# Side-chain replacements in a minibinder against a bacterial AAA+ ATPase domain-containing protein

The target was a bacterial AAA+ ATPase domain-containing protein.

Target sequence: MSRSGQVVVVTGPPGSGKSTVAEVLATSAQRPTVHMLTDTFYRWIRTGYIAPYLEEAAQQNEVVIGVIAEAAARYATGDYDVILDGIVGPWFLDKLHSVLRRHEIATSYVVLRPRLDVALSRASGRGADELTLPEPISQLNAQFGDLVELERHVVDSSDRTVEQTVAQITDGLARNDYLLP

Starting binder sequence: RSREERLDRFWLMVWAMEYVEGEVRRAAGTDELEAVKEELADHLRRAFGDDPEAYRFLMSYLDAVVEEVTR

In silico complex, binder last:
Amino acid sequence: MSRSGQVVVVTGPPGSGKSTVAEVLATSAQRPTVHMLTDTFYRWIRTGYIAPYLEEAAQQNEVVIGVIAEAAARYATGDYDVILDGIVGPWFLDKLHSVLRRHEIATSYVVLRPRLDVALSRASGRGADELTLPEPISQLNAQFGDLVELERHVVDSSDRTVEQTVAQITDGLARNDYLLP
Amino acid sequence: RSREERLDRFWLMVWAMEYVEGEVRRAAGTDELEAVKEELADHLRRAFGDDPEAYRFLMSYLDAVVEEVTR
């Protein structure tokens, strides 16, 4: 076996099923495969931890993203595929990919995008109509839709089983549908 | 606001939702829950207080997750 492992980023909002899908991708793979959770790297910070979405977390996040990227690269050069599971938006992805690209590691980016009402119901245990939303759900979905040049990276999981979603992702990976340039 | 800035802000909201859910569910059924809720509310105010629509949504989300785990 002469090919280095690849990295597949699986992301999406709460309730998208990303961790369940990532685990099945990892356990059903044909090669040695790691399911790597970005949250674990943050939890290793025992003193001085800053919630990642706060402005003051910017320096912490730079460090943690770099560690995640190097860990994934090390597995990939060791002939493991890596399923990277976490909240990975464009700026996080850009930093991650710059490291992986220097190591010549193929990186795919998959965004699970259920309908927002389905995601909120899964995450909160409530239907979307029980949440008082000052803005229409469609505005949040429209912001996901602003990824037009990356729309080929989006997988709709709303009306599919985990197995159907995994099959779609597996097929798309084989076609390089999600590959970052 | 540029398209890139809007996308970055959106992904920060998604990250906040994930963090809120994780922390509330971790503290569920413990005497830490009220302190966690107050800390999360403070974080959301600091991060999103200048964006009233985002802030109202995230506070509603926090309240909904807390209500779910206290039923």

All structures described here, and all gains, losses and neutral effects, were computed rather than measured.

1. With L44F in the starting design, predicted binding rose. In the binder's second helix, Phe44 lay against target Tyr53 as leucine had, and binder His43 gained a hydrogen bond to that tyrosine, while binder Ala47 and Phe48 lost their packing against it. An aromatic partner may have suited the tyrosine ring better. This variant became the reference, the design on which further replacements were made and judged.

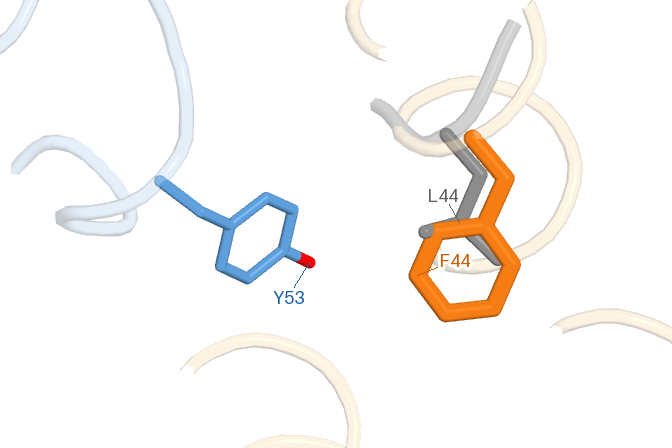
L44F beside target Tyr53, with the old side chain in gray, the new one in orange and the target's residues in blue. Throughout, dashed lines are the polar contacts of just the one model drawn; the discussion ignores those that don't recur across predictions.

2. Under R6G, the interface was predicted to weaken. Arg6, in the binder's first helix, had formed a salt bridge with target Asp146, whereas glycine only grazed target Gln143. Both the missing charge pair and glycine's low helix propensity probably contributed. Arginine was kept.

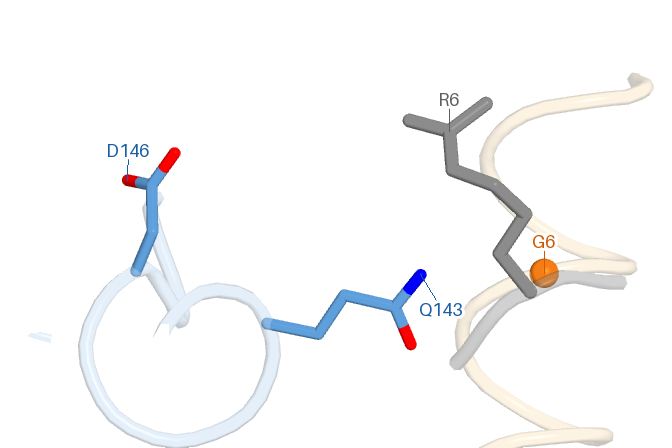
R6G with target Gln143 and Asp146.

3. According to the prediction, V14F with F48I made the binder worse at holding the target. Binder Phe14 added target Pro14 to valine's partners, Pro13 and Ile87, while binder Ile48 gave up a marginal contact with target Tyr53. The contacts did not clearly explain the decline, and neither replacement was retained.

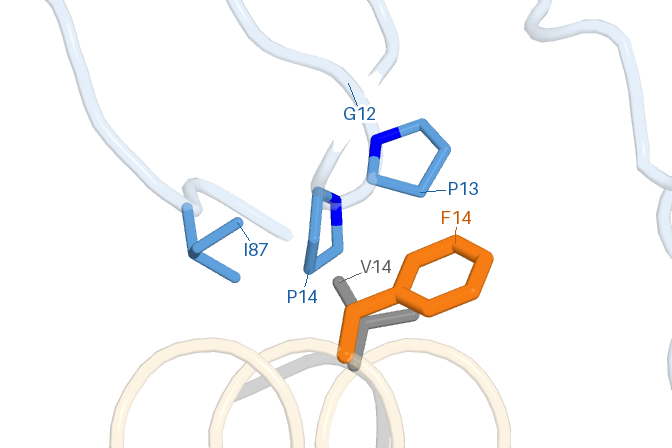
V14F with target Gly12, Pro13, Pro14 and Ile87.

4. W11F and H43N were tried together, and modelled binding dropped. Binder Phe11 covered the same target stretch as tryptophan, Ile87 to Pro90, with a smaller ring. Binder Asn43 stayed against target Tyr53 and Leu54 but lacked histidine's hydrogen bond to the tyrosine. Either change could have been responsible, and the reference stood.

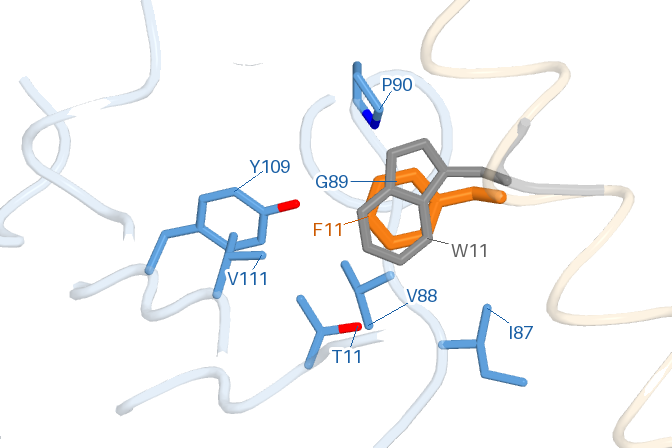
W11F with target Thr11, Ile87 to Pro90, Tyr109 and Val111.

5. Under F10I and L12P, the computed interface became far weaker. Binder Ile10 retained target Leu140 and Gln143 but lost the aromatic partner Phe144, and binder Pro12 scarcely reached target Tyr53, where leucine had rested. Proline cannot donate a backbone hydrogen bond, so it may also have disturbed the first helix. Both were discarded.

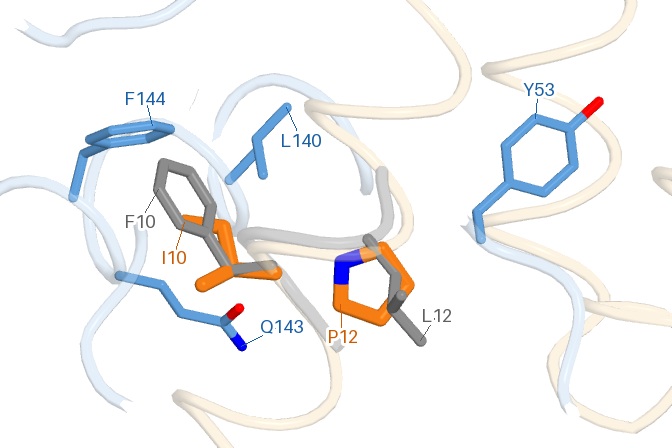
F10I and L12P with target Tyr53, Leu140, Gln143 and Phe144.

6. The prediction for L12P with E21K was a far poorer hold on the target. Binder position 21 moved from target Pro14 to Ala123, and binder Pro12 again lost most of its contact with target Tyr53. In both proline variants, binder Trp15 also parted from target Tyr42. This implicated the proline, although it was never tested alone. The reference was unchanged.

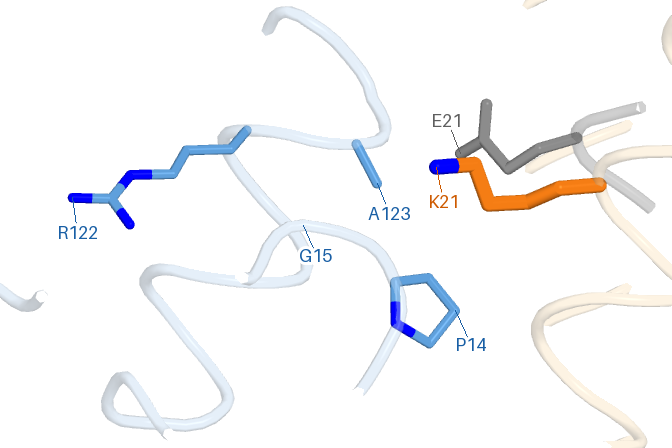
E21K with target Pro14, Gly15, Arg122 and Ala123.

7. When E18F and E68R were combined, predicted binding fell. Binder Phe18 spread over target Gly12, Pro13 and Pro14 but forfeited the salt bridge to target Lys18. In the binder's third helix, Arg68 gained a hydrogen bond to the backbone of target Arg122. A bulky ring beside the lysine may have been unfavorable, but the two effects could not be separated. Neither replacement was kept.

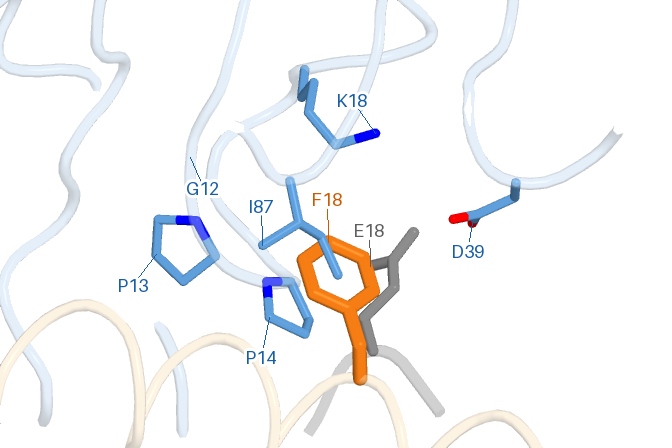
E18F with target Gly12 to Pro14, Lys18, Asp39 and Ile87.

8. Under E4R and Y19V, the modelled interface grew stronger. Binder Arg4 formed a salt bridge with target Asp94, where glutamate had found no lasting partner. Binder Val19 kept target Tyr53 but relinquished Tyr49 and Ala51. Charge complementarity offered one possible explanation, though the smaller side chain at position 19 might also have helped. Both replacements entered the reference.

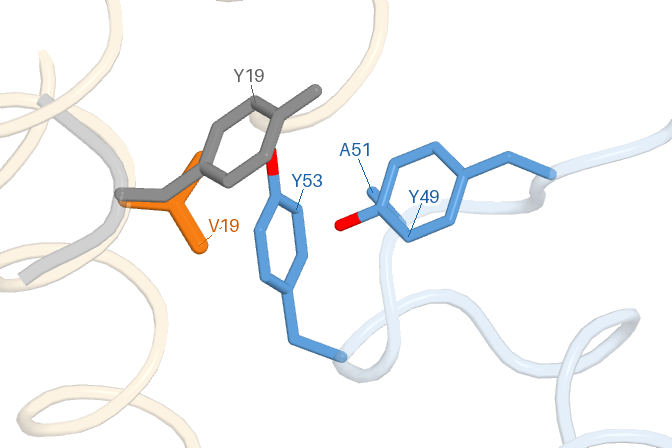
Y19V with target Tyr49, Ala51 and Tyr53.

9. According to the prediction, R71Q left the binder no better or worse at holding the target. The binder's terminal arginine had lain near the similarly charged target Arg126, and glutamine made no persistent contact. Any repulsion at the chain end apparently cost little. Arg71 remained in the binder.

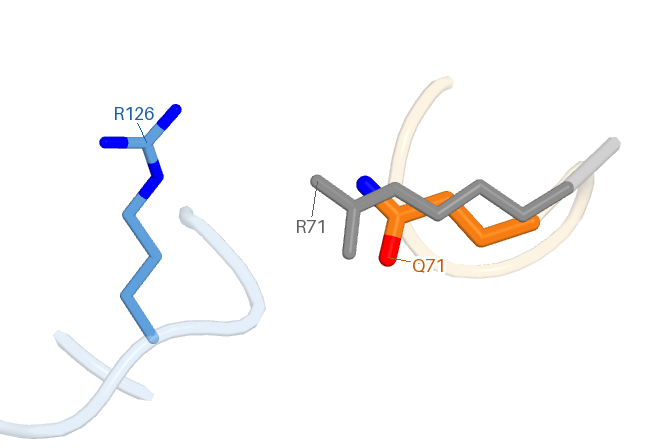
R71Q with target Arg126.

10. With E18S, computed binding held steady. Binder Ser18 still touched target Ile87, but both the salt bridge to target Lys18 and the close approach to the acidic target Asp39 disappeared. The lost attraction and the relieved repulsion may have cancelled. Glutamate was retained.

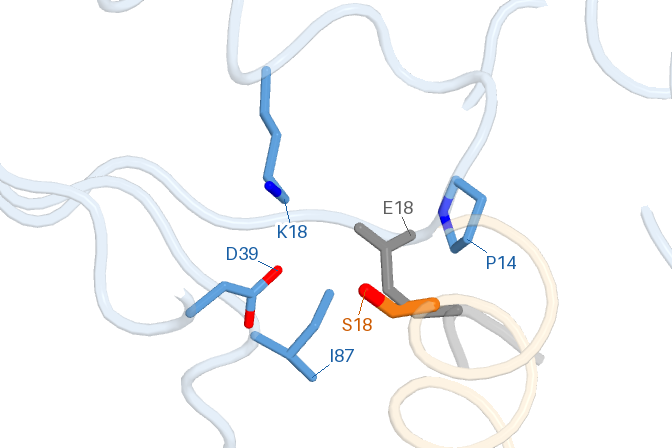
E18S with target Pro14, Lys18, Asp39 and Ile87.

11. Under A54Y, the interface was predicted to strengthen. Alanine in the binder's third helix had made no lasting contact, and tyrosine only brushed target Leu140. Elsewhere, binder Trp11 gained target Phe144 and binder Tyr61 gained target Ala123, so the benefit may have been partly indirect. This variant became the reference.

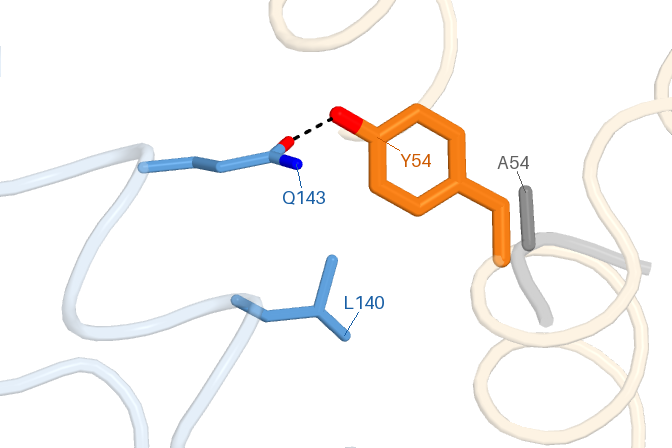
A54Y with target Leu140 and Gln143.

12. In the model, H43Q left the binder's hold about the same. Binder Gln43 reproduced histidine's hydrogen bond to target Tyr53 and its packing against target Tyr53 and Leu54. Glutamine, one carbon longer than the asparagine tried earlier, apparently had the reach to stand in for histidine. The reference kept His43.

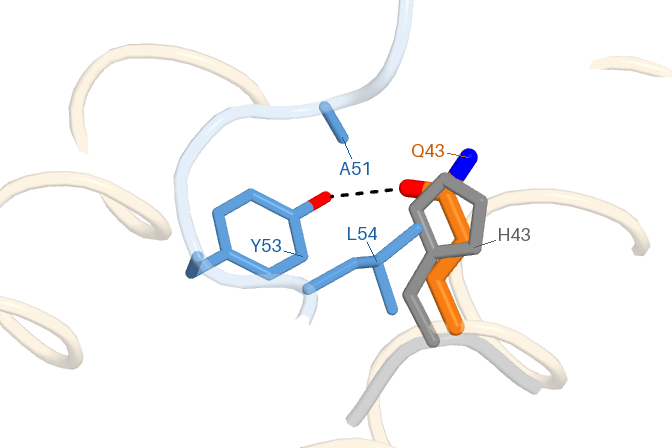
H43Q with target Ala51, Tyr53 and Leu54.

13. E53A was tried, and predicted binding was essentially unchanged. Binder Glu53 had sat near the like charge of target Glu135, whereas alanine nestled against target Pro136 and Leu140. The contacts looked more favorable and did not explain the lack of gain. The replacement was not carried forward.

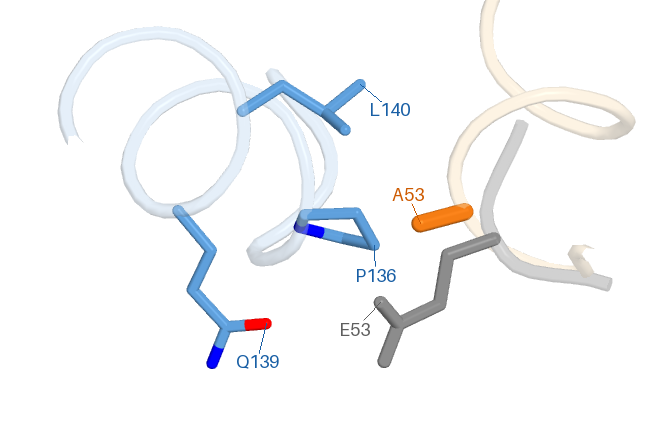
E53A with target Pro136, Gln139 and Leu140.

14. Under L7I and R46I, the computed interface became neither stronger nor weaker. Binder Ile7 kept target Pro90 and added Leu147, while binder Ile46 lost arginine's contact with target Leu54 and its salt bridge to target Glu56. Either both changes were minor or they offset each other. The reference stood.

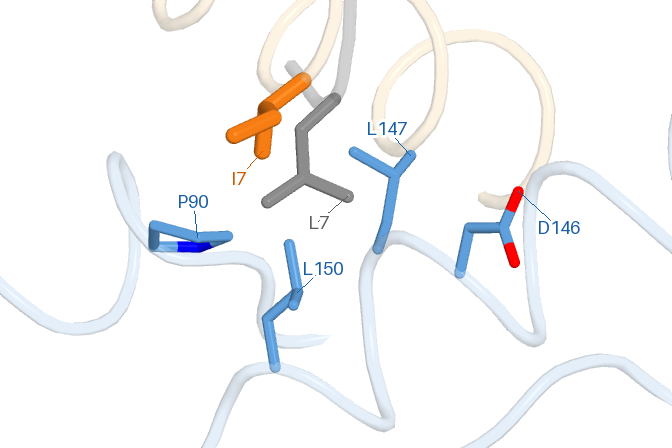
L7I with target Pro90, Asp146, Leu147 and Leu150.

15. According to the prediction, Y54S loosened the binder's hold. Binder Ser54 lost tyrosine's light contact with target Leu140 and found no other. Since alanine and serine had both fared worse than tyrosine, bulk here seemed to matter more than the sparse contacts suggested. Tyrosine stayed.

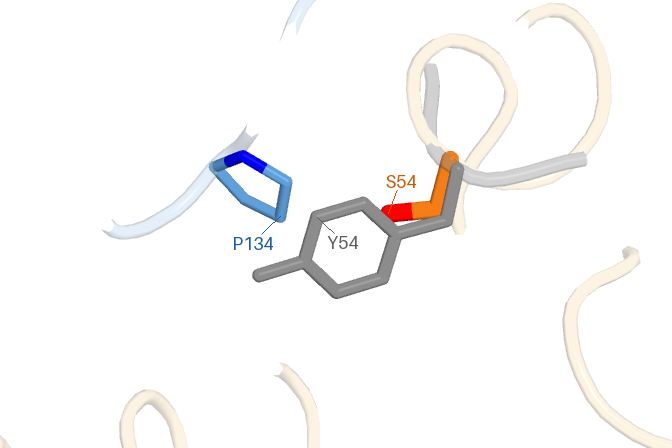
Y54S with target Pro134, the old binder superimposed on the new pose.

16. With L40H and S60L, modelled binding rose. Leucine at binder position 40 had hardly reached target Tyr53, but histidine both rested against it and hydrogen-bonded to it. Binder Leu60 met the nonpolar target residues Leu120 and Pro134, which serine had not engaged. The polar bond, the added hydrophobic burial or both could have accounted for the gain, and both replacements joined the reference.

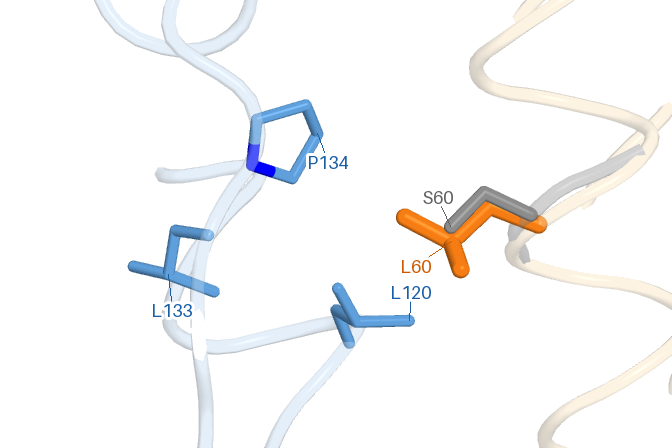
S60L with target Leu120, Leu133 and Pro134.

17. Under R4D and A64L, the predicted strength of the interface stayed about level. Binder Asp4 lost arginine's contacts with target Pro90 and Asp94, while binder Leu64 kept target Ser124 and added Leu131. The new packing may have compensated for the lost salt bridge, or that bridge may have been worth little. Neither replacement was adopted.

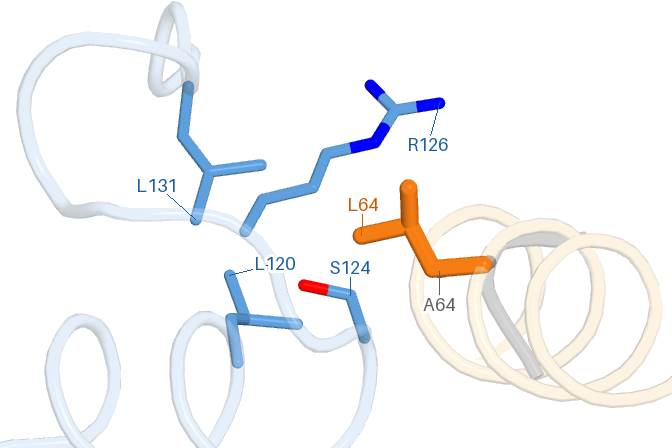
A64L with target Leu120, Ser124, Arg126 and Leu131.

The best design overall was variant 16, which carried E4R, Y19V, L40H, L44F, A54Y and S60L. Its interface was modelled with confidence, and its predicted binding was far better than that of the starting design.

Final binder sequence: RSRRERLDRFWLMVWAMEVVEGEVRRAAGTDELEAVKEEHADHFRRAFGDDPEYYRFLMLYLDAVVEEVTR

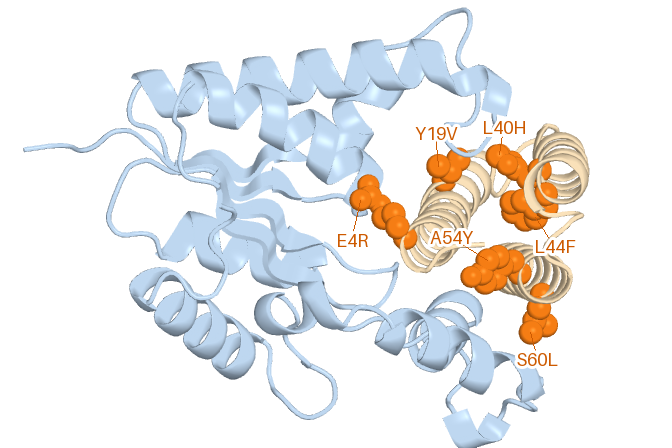
The whole final complex, with the target in pale blue, the binder in pale orange and the side chains that differ from the start as orange spheres.

The predictions favored a first helix presenting large nonpolar side chains: binder Phe10 against target Phe144, binder Trp11 against target Ile87, Gly89 and Pro90, and binder Trp15 against target Tyr42 and Phe92. They preferred arginine to glycine at binder position 6. Binder Arg4, opposite target Asp94, was favored together with Val19, though their separate contributions remained unresolved.

Around target Tyr53, the models favored aromatic packing from binder Phe44 and a neighbor able to hydrogen-bond, such as histidine at binder position 40 or 43. On the binder's third helix, they favored a bulky Tyr54 near target Leu140 and, in combination with binder His40, a hydrophobic Leu60 against target Leu120 and Pro134.

The predictions argued most strongly against proline within the first helix, and also against a small residue at binder position 54. Phenylalanine at binder position 11, 14 or 18 appeared only in disfavored double variants and so warranted caution. Removing the charge at binder position 18, 53 or 71 brought no predicted advantage.